# Substitutions in a nanobody modelled against ecotin

Target, ecotin: MKKLLLLALLGVALTACANSPKMKPVTQNANDTAPFPNAEVGFTRYAIHLPTIANENNAKVEVIIGKEMNVDCNLQNLGGVVKQEELKGWGYSYYVVEKTFGNISTLMACPEGKNKNQFVTINHKLGLFNYNSSLPLVFYVPNDLQVKYRVWQPKSKIMQAIAE

Starting nanobody (VHH): QVQLVESGGGLVQAGGSLRLSCAASGFTSSIGKMAWFRRAPGKEREFVAAIPWFDGATYYTDSVKGRFTISRDHAKNTVSLQMNSLRPEDTAVYYCARLPVPIGSNPPEWFTYWGQGTRVTVSA

Predicted starting complex, target first:
């Protein structure tokens, strides 16, 4: 039974095991690039894998970290910071998200009963990230937060400023 | 700048107790964990115990389970190791260390900050 289960698991692992290296040839994991550690209990490791595109040097990645919340009409942010760290011995970056306090909002009067679900985000100081299809963006994030992203690409031609 | 300063080491008879303390300063973040490591004469440094600053479980190496208790005091930024039922094999220099990132293993090469150590000698 154990030998048959082992053979079945090995066969299924080569075809059905979700996390084996064979099952990952068409998908990427951050550990295909470097030995990023597992997250501690209470944190989740997220990875952003970007496809190859033309002229990646002109593209940027907006990283959006937050959670769904039922909030009033005021503009809302989560208290938190995102810090850049270096993977020891490898030179690759990873990012650590720390919550610091609760929501920060504007103080507008809102109509009663007009709360809505909104993805409330951390206003981090890292700005836009460079687009690099060869290098995952790796985030260690408290379990109640999610990581989303948006790619920015220029649409306009470069224009000349007017000398005055 | 992060500094870790251990205290409480000394000479004790087998079966006795000691309480080590680690005063931490210069931290701007509470994520990650604190740990105690020790190095016995002629041996490599080994993990003893860890405690996360964020919510999570303490962890002990097998040889100290039930005898040693790691604890933290957020107000004083200290970590303590209560060592009971001491044995001669617990003789070592004990080091306080900090891992300032939220990773789930305790290899010594990931710990960024180290104290100078405090000597514990357990006589037969």
């Amino acid at each position: 039974m154990k030998k048959l289960l082992l053979l079945a698991l090995l066969g299924v692992a080569l075809t059905a095991c979700a996390n084996s290296p064979k099952m990952k040839p068409v998908t990427q994991n951050a550990n295909d690039t470097a030995p990023f550690p597992n997250a501690e209990v209470g944190f989740t490791r997220y990875a952003i894998h970007l496809p190859t595109i033309a002229n990646e040097n002109n593209a940027k990645v907006e990283v959006i970290i937050g959670k769904e919340m039922n909030v009033d009409c005021n503009l809302q942010n989560l208290g938190g910071v995102v810090k850049q760290e270096e993977l020891k011995g490898w030179g690759y970056s990873y990012y650590v998200v720390e919550k610091t306090f609760g929501n920060i909002s504007t103080l507008m009067a809102c109509p009663e009963g007009k709360n809505k679900n909104q993805f409330v985000t951390i206003n981090h100081k890292l700005g836009l990230f460079n687009y690099n299809s060869s290098l995952p963006l790796v985030f260690y994030v408290p379990n109640d937060l999610q990581v989303k992203y948006r790619v920015w690409q220029p649409k306009s031609k470069i224009m000349q400023a007017i000398a005055e | 700048q992060v500094q870790l300063v251990e205290s409480g080491g000394g000479l004790v008879q087998a079966g006795g107790s000691l309480r080590l303390s680690c005063a931490a300063s210069g931290f701007t973040s509470s994520i990650g964990k604190m740990a105690w490591f020790r190095r016995a004469p002629g041996k490599e440094r080994e993990f003893v115990a860890a405690i996360p600053w964020f919510d999570g479980a303490t962890y002990y190496t097998d040889s100290v389970k039930g005898r040693f208790t790691i604890s933290r005091d957020h107000a004083k930024n200290t970590v303590s190791l209560q060592m009971n039922s001491l044995r001669p094999e617990d003789t070592a220099v004990y080091y306080c260390a900090r891992l300032p990132v939220p990773i789930g293993s305790n290899p010594p090469e990931w710990f960024t900050y180290w104290g100078q150590g405090t000597r514990v000698t357990v006589s037969a």

The modelled site combined a strand surface of ecotin (Phe43, Glu85, Leu87, Tyr94, Val96, Glu98) with a loop running from Pro37 to Gly42. In the nanobody's CDR1, Ser29 and the backbone of Ser30 hydrogen-bonded to target Glu98, while Ile31 lay against target Phe43, Val96 and Glu98. In CDR3, Val101, Pro102, Ile103 and Trp110 covered the strands and target Pro37, and Pro102 and Gly104 paired with the backbone of target Glu40 and Asn38, respectively.

Numbering is sequential along each chain and follows no antibody scheme. Every structure and outcome here came from computational prediction, and none was measured in an experiment.

## Trial 1

Asp55→Phe replaced a CDR2 residue that had no consistent contact with ecotin. The variant was predicted to bind far worse than the starting design and could not be placed reliably on the target. The contacts did not explain the loss, though trading a charge for a bulky aromatic ring may have disturbed the loop.

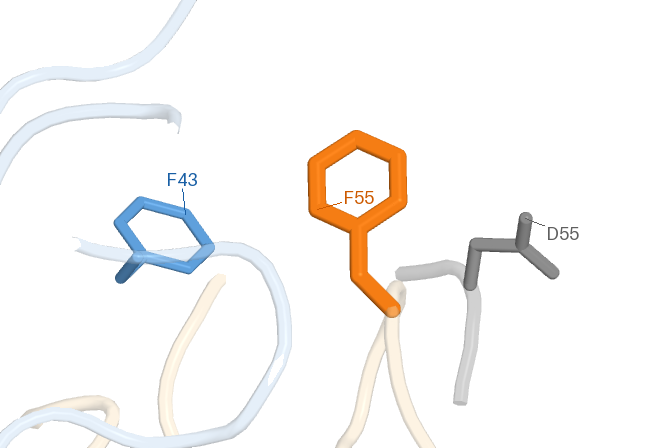
Asp55→Phe near target Phe43, with the old side chain gray, the new one orange and target residues blue, as in all close-ups. Each close-up shows one of several predicted models, with close polar atoms joined by dashes; some don't hold up in repeat predictions, and the text doesn't count them.

## Trial 2

Pro52→Ala changed a CDR2 residue that only grazed target Glu40. Predicted binding was essentially unchanged, and the starting design remained the running best. Alanine made the same marginal contact, suggesting that the proline ring contributed little.

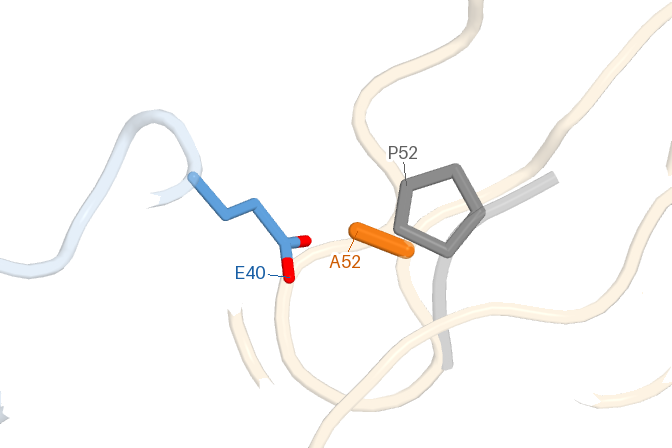
Pro52→Ala beside target Glu40.

## Trial 3

Ile31→Leu, Pro52→Thr and Gly104→Arg were made together. Ile31 had rested on target Phe43, Val96 and Glu98, Pro52 had brushed target Glu40, and Gly104 had bonded to the backbone of target Asn38. The modelled interaction got stronger, and all three substitutions were carried forward.

Leu31 kept its contacts with target Phe43 and Glu98, and Thr52 settled against target Glu40. Arg104 retained the backbone bond, lay along target Asn38 and Glu40, and hydrogen-bonded to the backbone of target Ala39. Elsewhere, binder Ile103 gained target Tyr140, while binder Trp110 lost target Tyr94. Fuller coverage of the target loop was a plausible reason for the gain, but no single substitution could be credited.

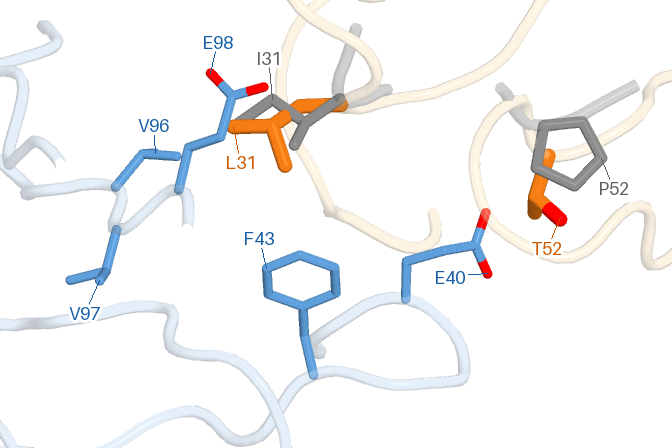
Ile31→Leu and Pro52→Thr with target Glu40, Phe43, Val96 and Glu98.

## Trial 4

Thr112→Asp altered a CDR3 residue with no lasting target contact. Predicted binding was greatly reduced relative to the running best, and no dependable pose emerged. No direct contact accounted for this; the added charge may have changed how CDR3 folded.

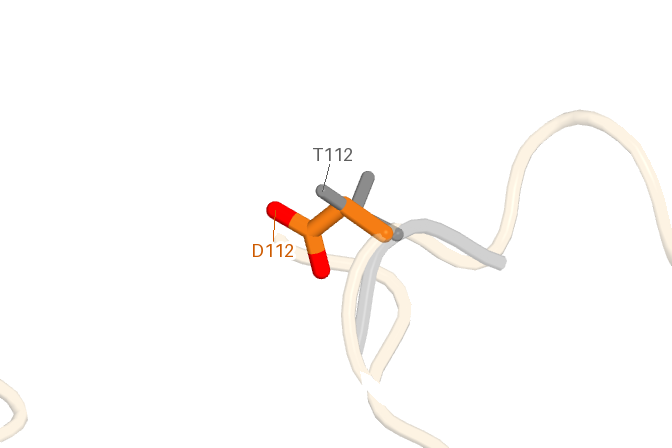
Thr112→Asp laid onto the earlier design's pose, with no target residue close enough to draw.

## Trial 5

Leu31→Tyr put an aromatic ring where the binder's leucine touched target Phe43 and Glu98. It was computed to be strongly unfavorable, leaving the binding geometry uncertain. Tyrosine may have been too large for this spot on the strands, or its hydroxyl too costly to bury.

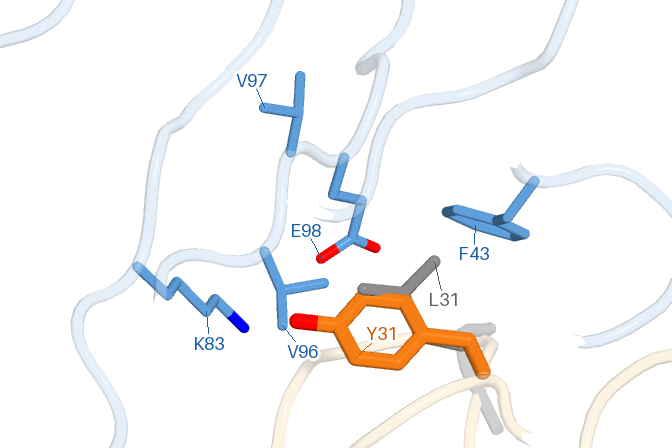
Leu31→Tyr among target Phe43, Lys83, Val96 and Glu98.

## Trial 6

Leu31→His offered a smaller, polar ring to the same target residues, Phe43 and Glu98. The variant was predicted to bind far worse than the running best, with no trustworthy pose. A flat, polar imidazole was probably a poor substitute for an aliphatic group against the target's phenyl ring.

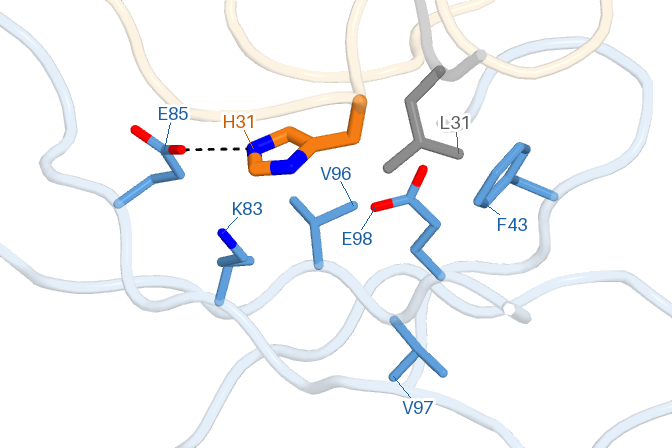
Leu31→His among target Phe43, Lys83, Glu85, Val96 and Glu98.

## Trial 7

Leu31→Asn exchanged the leucine on target Phe43 and Glu98 for an amide of similar shape. The modelled interaction got much weaker, and the new contacts could not be assigned. Since extra bulk could not be blamed, the result suggested that the position needed nonpolar character.

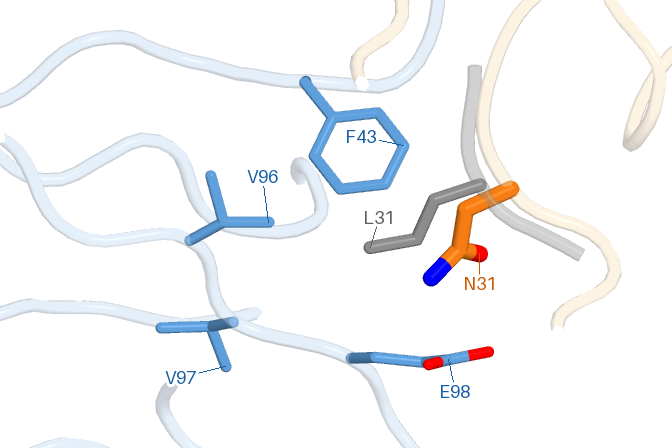
Leu31→Asn laid onto the earlier design's pose, with target Phe43, Val96, Val97 and Glu98.

## Trial 8

Ser30→Met, Asp55→Phe and Ile103→Tyr were combined. In the running best, the Ser30 backbone bonded to target Glu98, Asp55 just reached target Val41, and Ile103 sat against target Pro37 and Tyr140. Predicted binding was sharply reduced, and the complex was poorly defined. Asp55→Phe had been damaging alone in the starting design and might have sufficed here, so the other two substitutions could not be judged.

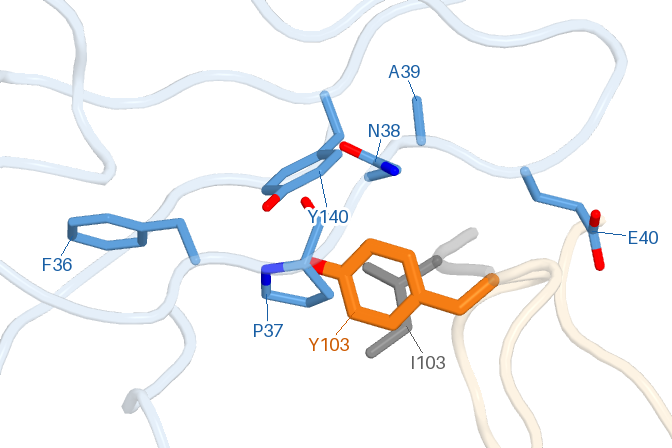
Ile103→Tyr laid onto the earlier design's pose, with target Phe36 to Glu40 and Tyr140.

## Trial 9

Val101→Glu changed a CDR3 residue lying against target Glu85 and Val96. It was predicted to impair binding severely, and no reliable pose was found. The likely cost was twofold: a nonpolar contact was removed, and a carboxylate was brought next to the like charge of target Glu85.

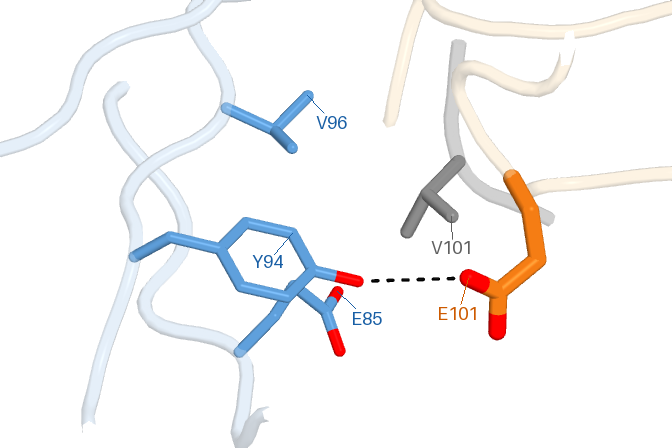
Val101→Glu facing target Glu85, Tyr94 and Val96.

## Trial 10

Leu31→Thr shortened the binder side chain that met target Phe43 and Glu98. This variant was predicted to bind far worse and had no well-defined placement. Threonine branches like the original isoleucine but is smaller and carries a hydroxyl, so it probably supplied too little nonpolar surface. The variants at this position were all consistent with a need for a medium-sized aliphatic residue.

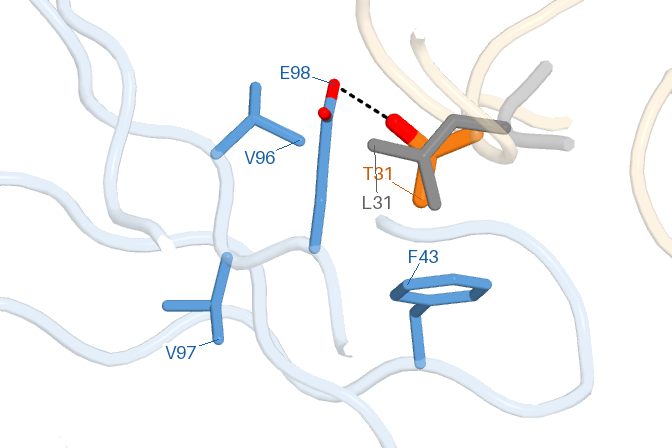
Leu31→Thr with target Phe43, Val96, Val97 and Glu98.

## Trial 11

Trp110→Leu replaced the CDR3 indole that spanned target Pro37 and Leu87. The substitution was computed to be highly unfavorable, and the pose became uncertain. Leucine is hydrophobic too, but it was probably too small to bridge the target's loop and strand.

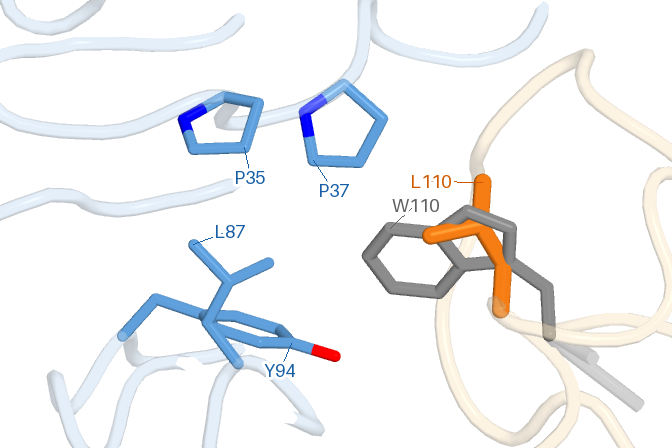
Trp110→Leu with target Pro35, Pro37, Leu87 and Tyr94.

## Trial 12

Phe54→Leu changed a CDR2 residue that made no persistent contact with ecotin. Predicted binding was improved, and the variant became the running best.

Leu54 did not engage the target either. However, binder Asp55 and Ala57 now rested on target Val41, and binder Arg104 formed a salt bridge with target Glu40. The effect therefore appeared indirect, perhaps because a smaller side chain let CDR2 settle closer to the target loop.

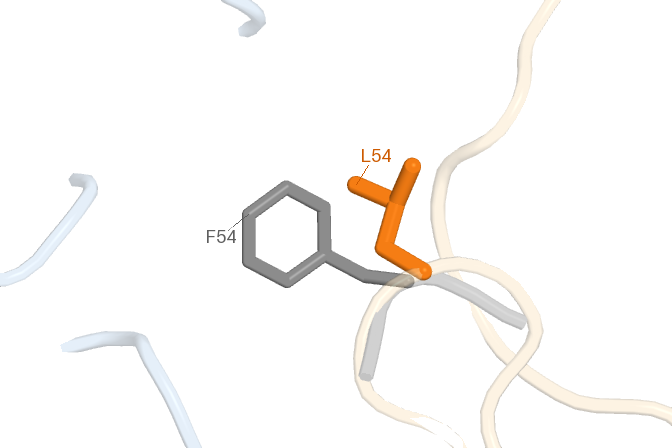
Phe54→Leu, with no target residue close enough to draw.

## Trial 13

Ile103→Leu, Trp110→Phe and Thr112→Leu were made together in CDR3. Ile103 had touched target Pro37 and Tyr140, Trp110 had touched target Pro37 and Leu87, and Thr112 had no regular partner. The modelled interaction got far weaker, with no credible pose. Shrinking Trp110 was a candidate cause, given trial 11, but the three effects could not be separated.

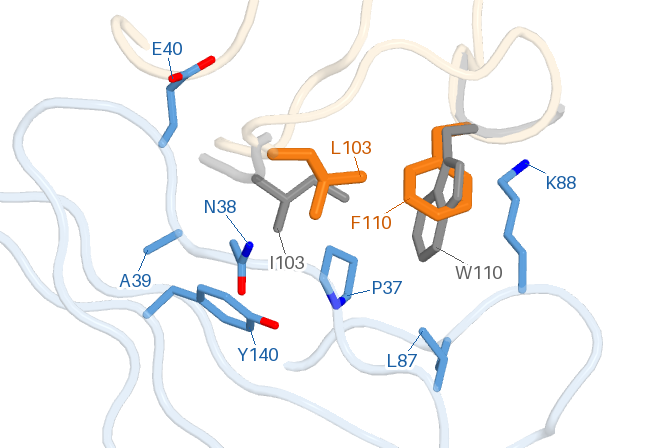
Trp110→Phe and Ile103→Leu laid onto the earlier design's pose, with target residues including Pro37, Leu87 and Tyr140.

## Trial 14

Thr112→Asp was tried again, now in the design carrying Leu54, where the threonine still had no stable target contact. It was predicted to impair binding greatly, and the nanobody could not be positioned with confidence. The contacts again offered no explanation, although the same result in two backgrounds suggested a role in supporting CDR3.

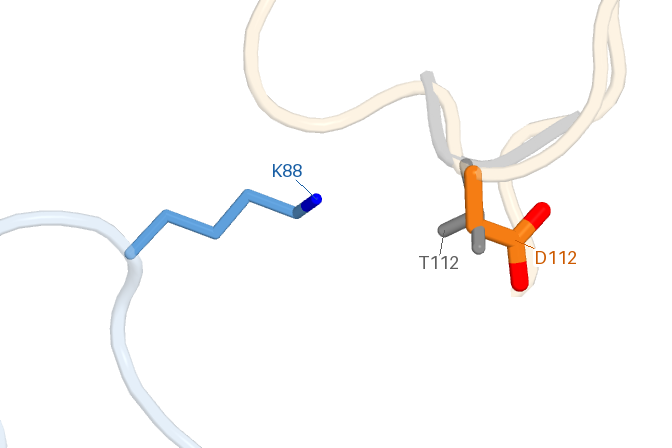
Thr112→Asp laid onto the earlier design's pose, with target Lys88.

## Trial 15

Leu31→His, Asp55→Ile and Arg104→Trp were combined. In the running best, Leu31 contacted target Phe43, Val96 and Glu98, and Asp55 contacted target Val41. Arg104 engaged target Asn38 and formed the salt bridge with target Glu40.

Predicted binding was much reduced, and no dependable contacts could be read. Histidine at position 31 had already been unfavorable alone, and tryptophan could not keep the salt bridge, but the share of each substitution remained unknown.

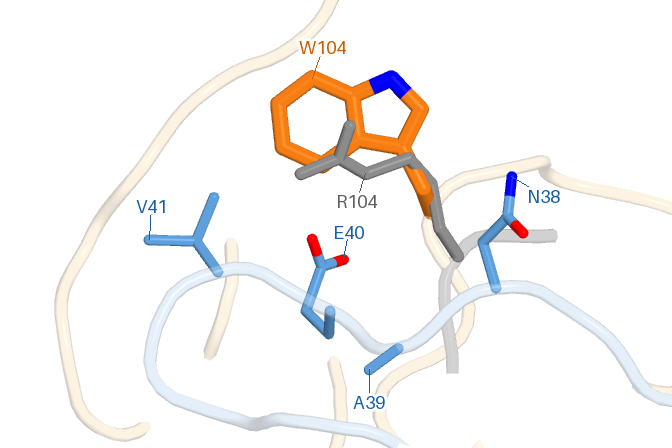
Arg104→Trp laid onto the earlier design's pose, with target Asn38, Ala39, Glu40 and Val41.

## Trial 16

Pro107→Asp replaced a CDR3 residue without a sustained contact to ecotin. The variant was predicted to bind better and became the running best. Asp107 had no consistent target partner either, so its contacts did not explain the gain. Removing proline's backbone constraint, or adding a polar group, may have suited the bound shape of the loop.

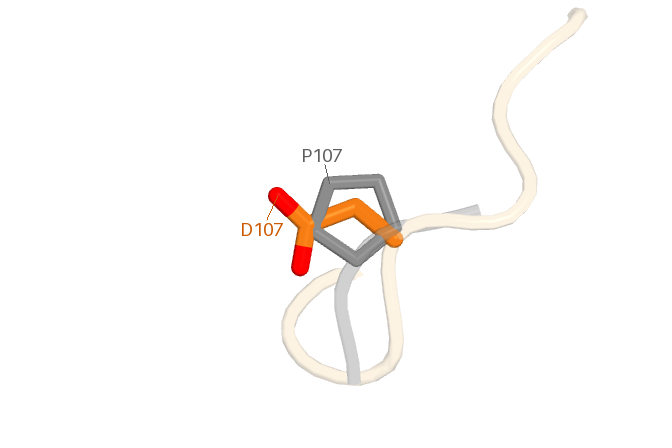
Pro107→Asp, with no target residue close enough to draw.

## The final design

The best design overall: QVQLVESGGGLVQAGGSLRLSCAASGFTSSLGKMAWFRRAPGKEREFVAAITWLDGATYYTDSVKGRFTISRDHAKNTVSLQMNSLRPEDTAVYYCARLPVPIRSNDPEWFTYWGQGTRVTVSA

It carried Ile31→Leu, Pro52→Thr, Phe54→Leu, Gly104→Arg and Pro107→Asp. It was predicted to bind far better than the start, and its interface was modelled with confidence. Target Glu40 had become a hub, forming salt bridges with binder Lys33 and Arg104, a hydrogen bond with binder Tyr59 and a backbone pairing with binder Pro102, with binder Thr52 alongside.

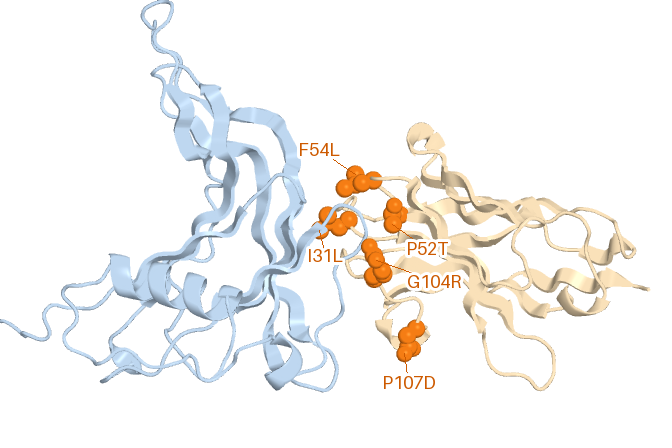
The final complex, with ecotin pale blue, the nanobody pale orange and the side chains that differ from the start as orange spheres.

## What this target wants from a binder

On the strands, the predictions favored nonpolar side chains of the appropriate size. These were leucine or isoleucine at binder position 31 against target Phe43 and Val96, valine at 101 against target Glu85 and Val96, and tryptophan at 110 across target Pro37, Leu87 and Tyr94. Binder Pro102, Ile103 and the hydrogen bonds from Ser29 and Ser30 to target Glu98 persisted in the final design, though none was tested alone.

Along the target loop, the favored design kept backbone pairing with Asn38 and Glu40 and surrounded Glu40 with positive and polar groups, including binder Arg104 and Thr52, which were introduced only as part of a set. Away from direct contact, the predictions favored leucine at binder position 54 and aspartate at 107.

The predictions argued against polar residues or tyrosine at binder position 31, glutamate at 101 and a smaller side chain at 110. They also disfavored phenylalanine at 55 and aspartate at 112, so a position with little target contact was not necessarily free to change.